# Nanobody design against a LuxR family protein

Target, a regulatory LuxR family protein from Enterobacteriaceae: MDVLINGSLNNCHKLFPELTIWQLEIMVLYSAGLTQKEIASIKKISKQAVSKALNDSKDRYHLENLESIRYVFIARRLSHIPF

Starting nanobody, numbered sequentially along the chain: QVQLVESGGGSVQAGGSLRLSCAASGRTDSIALMAWFRQAPGKERENVAVILVDSGFTYYAESVKGRFTISRDNAKNTVYLQMNSLKPEDTAVYYCAAARRDGYYDNDAKDYAYWGQGTQVTVSS

This is the structural model for those sequences.
Amino acid sequence: MDVLINGSLNNCHKLFPELTIWQLEIMVLYSAGLTQKEIASIKKISKQAVSKALNDSKDRYHLENLESIRYVFIARRLSHIPF
Amino acid sequence: QVQLVESGGGSVQAGGSLRLSCAASGRTDSIALMAWFRQAPGKERENVAVILVDSGFTYYAESVKGRFTISRDNAKNTVYLQMNSLKPEDTAVYYCAAARRDGYYDNDAKDYAYWGQGTQVTVSS
Repeated sequence: MDVLINGSLNNCHKLFPELTIWQLEIMVLYSAGLTQKEIASIKKISKQAVSKALNDSKDRYHLENLESIRYVFIARRLSHIPF
Repeated sequence: QVQLVESGGGSVQAGGSLRLSCAASGRTDSIALMAWFRQAPGKERENVAVILVDSGFTYYAESVKGRFTISRDNAKNTVYLQMNSLKPEDTAVYYCAAARRDGYYDNDAKDYAYWGQGTQVTVSS
């Protein structure tokens, strides 16, 4: 619990509007560095359900692999911050 | 089975504040998501704010972002909605709702299995 990232998903959802809140939560946790097993434990769901959410998100944005989710998430967040 | 009981509604002048509470009882370990919805007369029920129980992430309707804050008690099973800078258009019945851990939730009312009876909030100009 102490390692959870608190905050509002509103700005992230604007960058990934096709995702459900379910998919968005899992994508944010994964991009923060949690493993699929850790996410599954925190959310009290199967690893298969976590994998499905990540793969559906990957496919929605036409990415080649799950690691690219992390890179796209970071890139979109940085590119939408005004200098 | 989960029971939800709202409290804290009432009347306030525009610019004022209210704090709503929602106490959950029963099989609360099955809850993944708690939310506030509201329904004004003649309108459809709309999501106001969501808290994801496991991560602590929140999500707000754009009309209330920056004015309303959803939070959860550390002792669990109680969710709050702090409503600041209230406007007459915030007048509605506010409902507490909860969604199960079945992996398919959004801010749509149909994703919520459990509902409270509602508490009236009236904001006069």

None of these binders was made or assayed; all structures and outcomes are computed predictions.

Round 1. The binder swaps were Asp54 to Arg, Ser55 to Thr and Gly103 to Ser. Asp54 had formed a salt bridge with target Lys43, while Ser55 and the Gly103 backbone had hydrogen-bonded to target Glu25 and Trp22, respectively. With these adopted, the binder was predicted to bind far more loosely than the starting design, which remained the template (the best design so far). No reliable pose emerged, though reversing the charge beside target Lys43 may have been costly in this background.

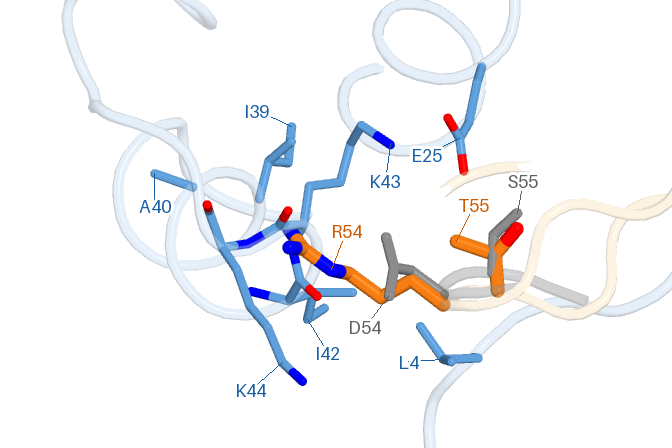
Asp54 to Arg and Ser55 to Thr overlaid on the template pose near target Glu25 and Lys43, with old side chains gray, new ones orange and target residues blue. In every panel, a dashed line is a polar contact in that particular model; some don't hold up in repeat predictions, and the text doesn't count them.

Round 2. Binder Asp54 went to Glu, Arg101 to Ser and Gly103 to Val. Asp54 and Arg101 had engaged target Lys43, Arg101 also lay against target Lys44, and Gly103 had bonded to target Trp22. In silico, affinity declined steeply from the template's. The pose was uncertain, but serine was probably too short to replace arginine's contacts.

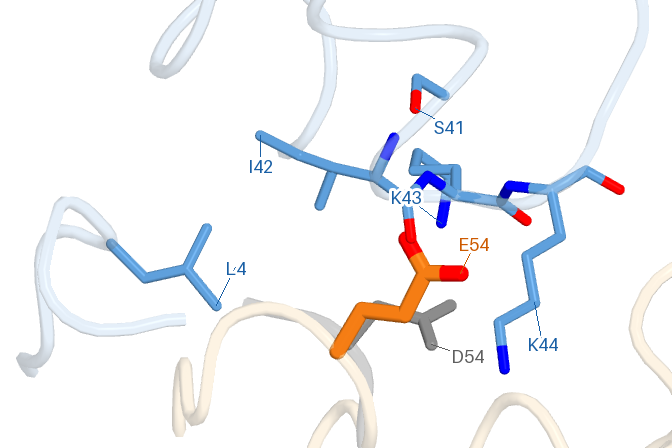
Asp54 to Glu overlaid on the template pose near target Ile42, Lys43 and Lys44.

Round 3. The binder took Ser55 to Met, Tyr59 to Thr and Gly103 to Tyr. Tyr59 had covered target Leu9, Asn10, His13 and Ile21; the others had bonded to target Glu25 and Trp22. Predicted affinity decreased sharply against the template. The complex could not be placed reliably, so the lost ring at 59 was only one possible cause.

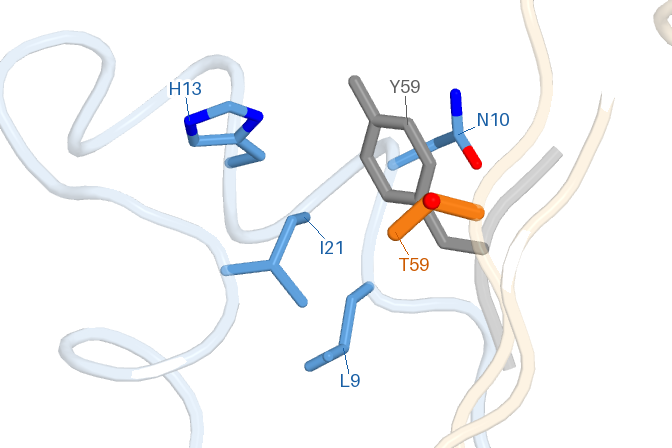
Tyr59 to Thr beside target Leu9, Asn10, His13 and Ile21.

Round 4. In binder CDR2, Leu52 went to Thr and Phe57 to Leu. Leu52 had rested on target Ile21 and Glu25, and Phe57 on a broad patch including target Ile5, Leu9, Val28 and Leu29. The pair was expected to weaken the complex. Thr52 added a hydrogen bond to target Glu25, but Leu57 reached only target Leu9 and Leu24, suggesting that the patch was poorly covered in this combination.

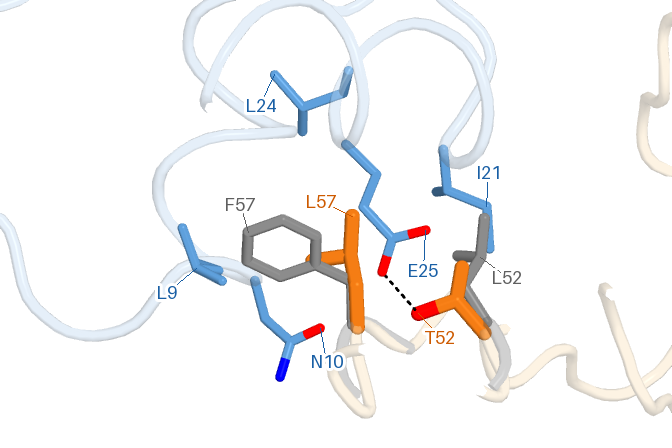
Phe57 to Leu and Leu52 to Thr near target Leu9, Leu24 and Glu25, with the old binder overlaid on the new pose.

Round 5. The binder swaps were Ser55 to Thr, Phe57 to Leu and Ala109 to Glu. Ser55 had bonded to target Glu25, Phe57 had covered the hydrophobic patch, and Ala109 had no lasting contact. With these installed, the design was predicted to be a superior binder and became the template. Thr55 kept the bond, reached target Leu29 and paired its backbone with target Ile5 and Asn6. Leu57 lay on target Ile5, Gly7, Leu9 and Val28, while Glu109 stayed free. The added pairing plausibly helped, though no swap was tried alone.

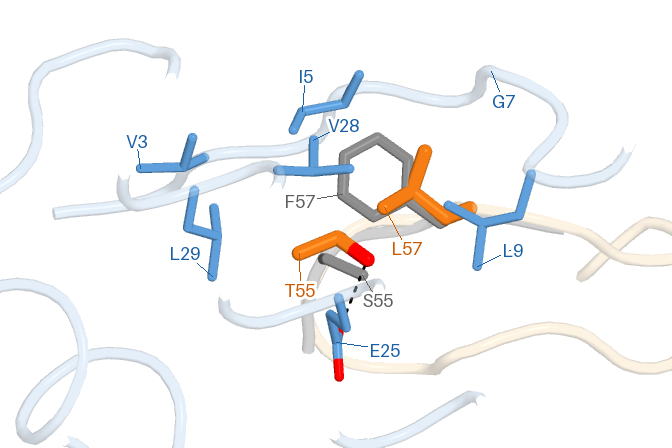
Phe57 to Leu and Ser55 to Thr among target Ile5, Leu9, Glu25, Val28 and Leu29.

Round 6. In binder CDR3, Gly103 went to Ser and Asn107 to Arg; in the template they had only grazed target Trp22 and Ile21, respectively. Grafting them on improved the modelled grip, and both were carried forward. Ser103 stayed marginal, while Arg107 and binder Tyr105 settled against target Ile21. Arginine's long aliphatic stem may have helped bury that hydrophobic residue.

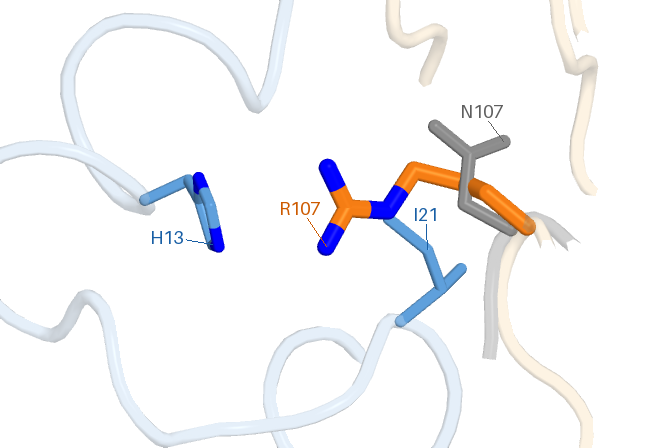
Asn107 to Arg near target His13 and Ile21.

Round 7. The binder took Leu52 to Gln, Tyr104 to Leu and Asp106 to Gly. On the target, Leu52 had touched Ile21 and Glu25, Tyr104 had touched Trp22 and Lys52, and Asp106 had met Thr20 and bonded to the Ile21 backbone. The variant was predicted to bind much more loosely than the template. It had no dependable pose; glycine's inability to supply Asp106's side-chain bond may have contributed.

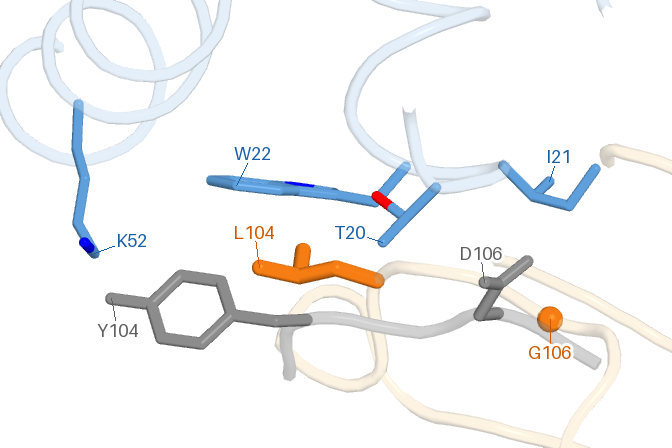
Tyr104 to Leu and Asp106 to Gly overlaid on the template pose near target Thr20, Ile21, Trp22 and Lys52.

Round 8. Binder Asp29 went to Ser, Leu52 to Ser and Asp108 to Arg. Only Leu52 had held steady contacts, with target Ile21 and Glu25. In silico, affinity fell far below the template's. Ser52 bonded to target Glu25 but gave up the packing, Ser29 brushed target Lys44, and Arg108 stayed free. Binder Thr55 lost its backbone pairing, so serine at 52 may have been too small to seat CDR2.

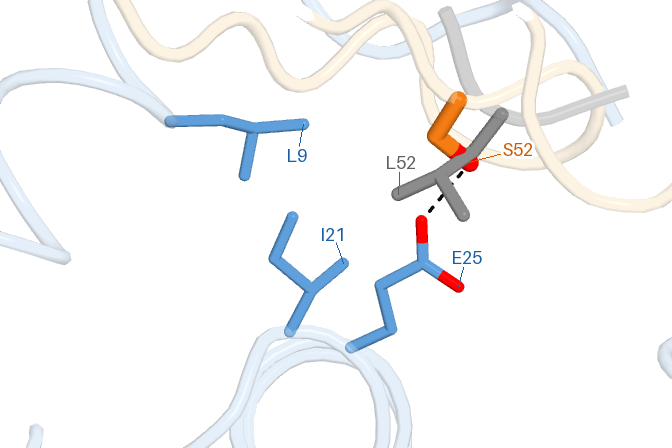
Leu52 to Ser beside target Leu9, Ile21 and Glu25.

Round 9. The binder swaps were Asp54 to Glu, Thr55 to Arg and Asp106 to Lys. Their target partners had included Lys43 for Asp54; Ile5, Asn6 and Glu25 for Thr55; and the Ile21 backbone for Asp106. Computed affinity decreased greatly relative to the template. No pose was trustworthy, but arginine may have crowded position 55, and a lysine side chain cannot accept a hydrogen bond as aspartate does.

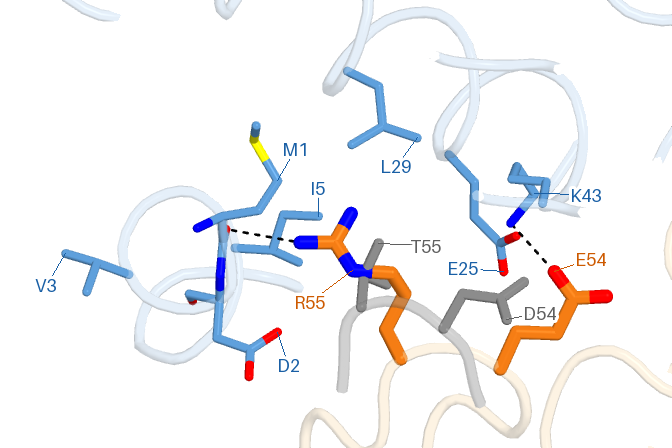
Thr55 to Arg and Asp54 to Glu near target Ile5, Glu25, Leu29 and Lys43.

Round 10. The binder took Leu52 to Tyr, Gly56 to Asp and Arg107 to Tyr. Leu52 and Arg107 had both leaned on target Ile21, and Gly56 had skimmed target Leu4, Asn6 and Gly7. These swaps were expected to weaken the complex severely. With the pose unresolved, crowding around CDR2 was only a guess at the cause.

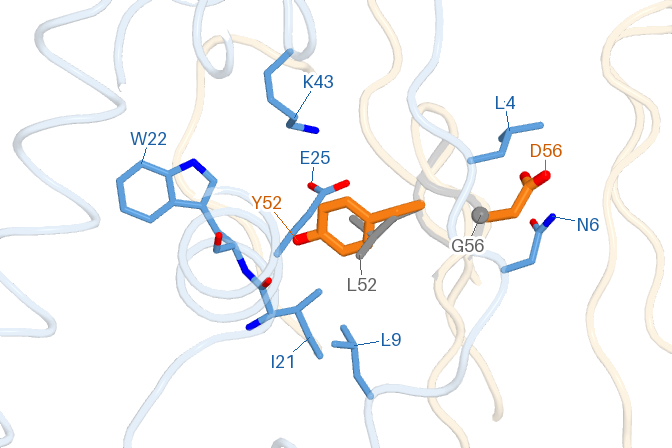
Leu52 to Tyr and Gly56 to Asp overlaid on the template pose near target Leu4, Asn6, Ile21 and Glu25.

Round 11. Binder Leu52 went to Ser and Asp106 to Gln. The former had contacted target Ile21 and Glu25, the latter target Thr20 and the Ile21 backbone. With both installed, the design was predicted to be far inferior to the template. Ser52 again traded packing for a bond to target Glu25, and Gln106 kept only target Thr20. Binder Tyr105 lost its backbone bond to target Trp22, suggesting a looser hold on the start of that helix.

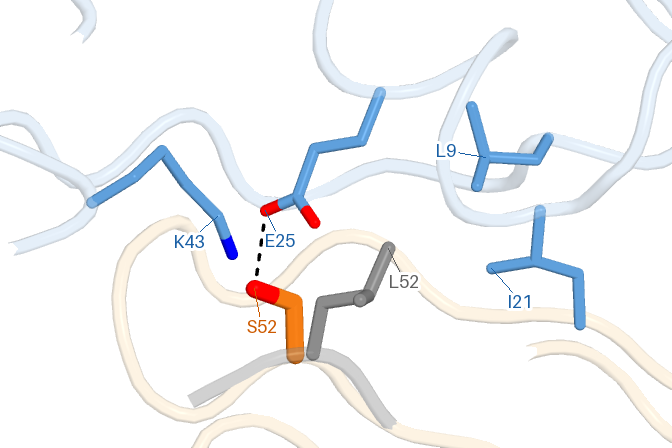
Leu52 to Ser near target Ile21, Glu25 and Lys43.

Round 12. The binder swaps were Asp54 to Ser, Tyr104 to Ile and Asp106 to Tyr. The old residues' target partners had included Lys43, Trp22 and Thr20, respectively. Grafting these onto the template greatly loosened its modelled grip. No clear pose was found; losing both aspartates' polar contacts was a possible reason.

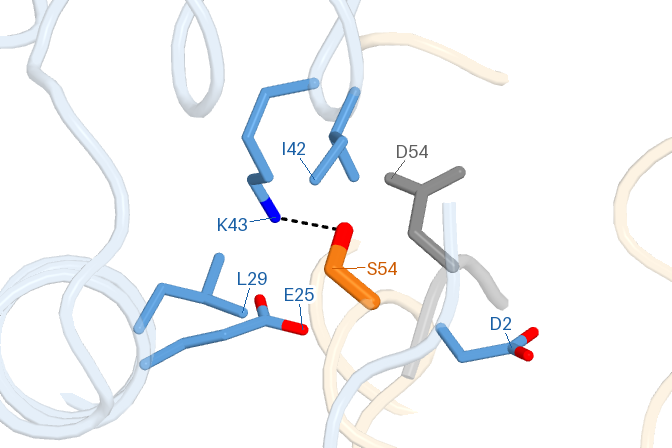
Asp54 to Ser near target Asp2, Glu25 and Lys43.

Round 13. Binder Asp54 went to Arg and Tyr104 to Met. Asp54 had paired with target Lys43 while sitting near the like-charged target Glu25, and Tyr104 had lain against target Trp22 and Lys52. With these adopted, predicted binding was far looser than the template's. Arg54 formed a salt bridge with target Asp2, but Met104 only grazed target Thr20 and Trp22, and binder Arg101 lost its bond to the target Lys43 backbone. Those losses may have outweighed the gain.

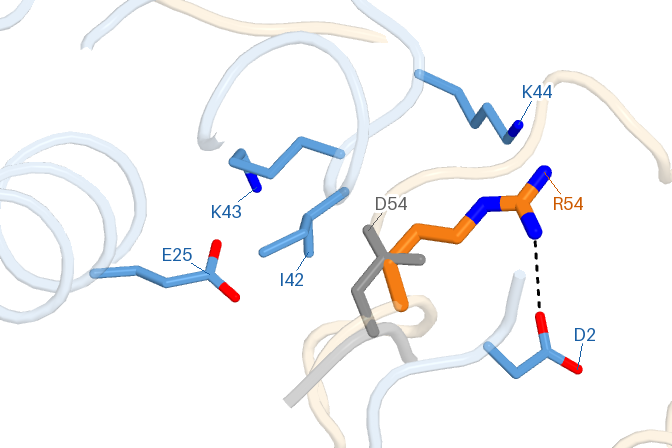
Asp54 to Arg among target Asp2, Glu25, Lys43 and Lys44.

Round 14. The binder took Leu52 to Thr, Asp54 to Arg and Tyr104 to Met. On the target, Leu52 had touched Ile21 and Glu25, Asp54 had paired with Lys43, and Tyr104 had touched Trp22 and Lys52. In silico, affinity improved, and this variant became the template. Thr52 rested on target Glu25 and Met104 on target Trp22. Arg54 lay along target Asp2, Lys43 and Lys44 and paired its backbone with target Val3. Only Leu52 to Thr separated this from round 13, so it made the difference in this background, perhaps by giving the Arg54 loop room to settle.

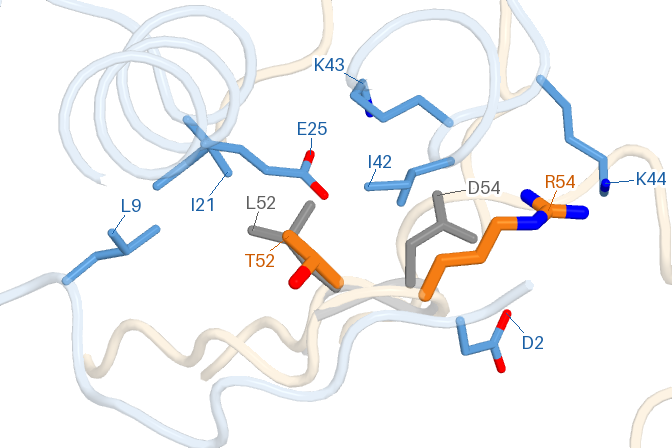
Asp54 to Arg and Leu52 to Thr near target Asp2, Ile21, Glu25 and Lys43.

Round 15. Binder Leu33 went to Ile, Thr52 to Trp and Arg54 to Leu. Leu33 had brushed target Ile21, Thr52 had met target Glu25, and Arg54 had spanned target Asp2, Val3, Lys43 and Lys44. Predicted affinity decreased relative to the template. Ile33 changed little and Trp52 added packing on target Leu9 and Ile21, but Leu54 kept only the two lysines. Losing the target's N-terminal contacts, along with binder Tyr105's bond to target Glu25, probably cost more than tryptophan supplied.

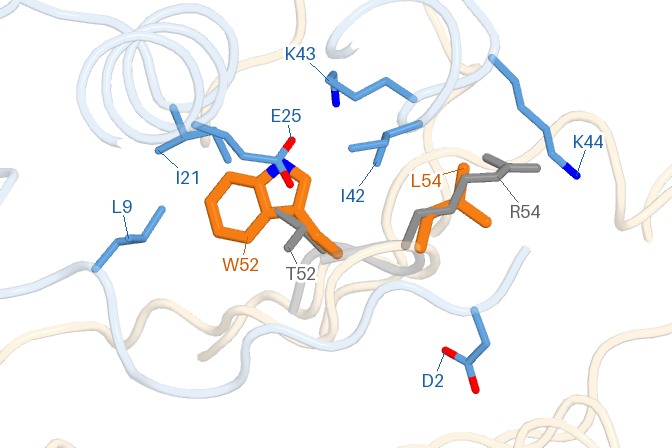
Arg54 to Leu and Thr52 to Trp near target Asp2, Leu9, Glu25 and Lys43.

Round 16. The binder swaps were Thr52 to Asp and Asp106 to Gly. Thr52 had rested on target Glu25, and Asp106 had engaged target Thr20 and Ile21. The pair was expected to weaken the complex greatly. No pose was reliable, but repulsion from target Glu25 and removal of Asp106's bond were both plausible causes.

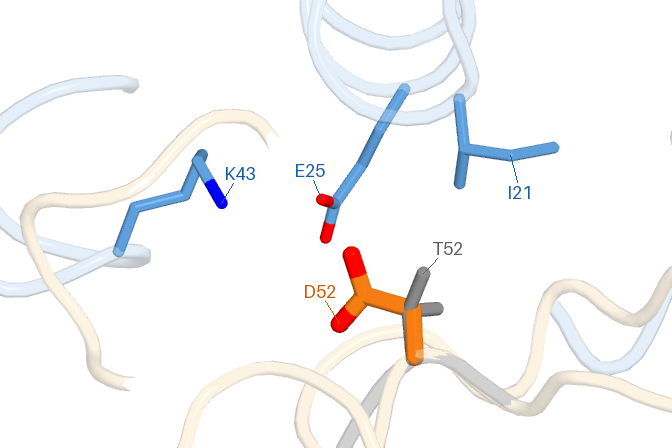
Thr52 to Asp overlaid on the template pose near target Ile21, Glu25 and Lys43.

Round 17. Binder Thr55 went to Ala, Leu57 to Phe and Tyr59 to Phe. Thr55 had bonded to target Ile5, Asn6 and Glu25, while the other two had packed around target Leu9. With these installed, the design was predicted to be much inferior to the template. Phe57 covered the patch broadly and Phe59 kept tyrosine's contacts, but Ala55 hardly reached the target, and binder Arg54 lost target Asp2 and Val3. Ring packing apparently could not replace the hydrogen bonds.

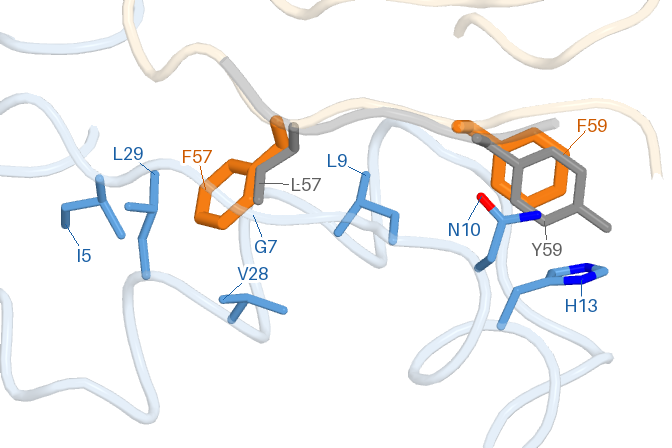
Leu57 to Phe and Tyr59 to Phe near target Ile5, Leu9, His13 and Val28.

The best design overall came from round 14 and was predicted to bind far better than the start: QVQLVESGGGSVQAGGSLRLSCAASGRTDSIALMAWFRQAPGKERENVAVITVRTGLTYYAESVKGRFTISRDNAKNTVYLQMNSLKPEDTAVYYCAAARRDSMYDRDEKDYAYWGQGTQVTVSS

It carried Leu52 to Thr, Asp54 to Arg, Ser55 to Thr, Phe57 to Leu, Gly103 to Ser, Tyr104 to Met, Asn107 to Arg and Ala109 to Glu.

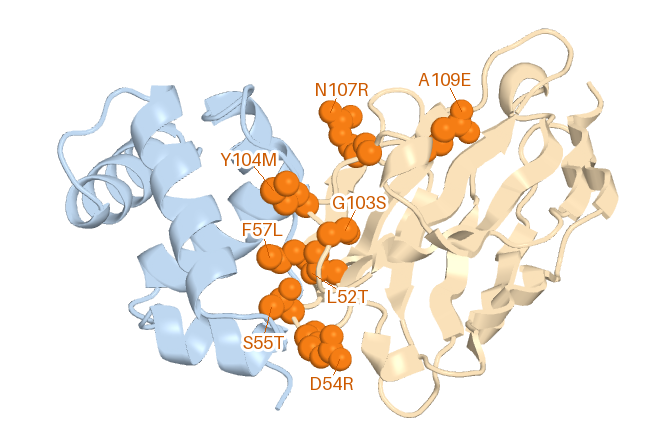
The whole final complex, with the target pale blue, the binder pale orange and side chains that differ from the start as orange spheres.

The predictions favored a CDR2 whose backbone, at Arg54, Thr55 and Thr58, paired with the target's N-terminal stretch from Val3 to Leu9. Threonine suited binder position 55, offering a hydroxyl to target Glu25 and packing on target Leu29. A hydrophobic Leu57 and an aromatic Tyr59 covered the surface around target Leu9. Binder Thr52 and Arg54 were favored only together, in a design that also carried Met104.

In CDR3, the favored designs kept Arg101 by target Lys44, Tyr105 against target Trp22 and Glu25, and Asp106 bonded to the backbone of target Ile21, whose side chain the long Arg107 could cover. The predictions disfavored every variant that replaced binder Asp106, put Ala, Met or Arg at 55, or put Ser, Asp, Gln or an aromatic residue at 52. Each of those swaps came with others, so their individual costs remained inferences.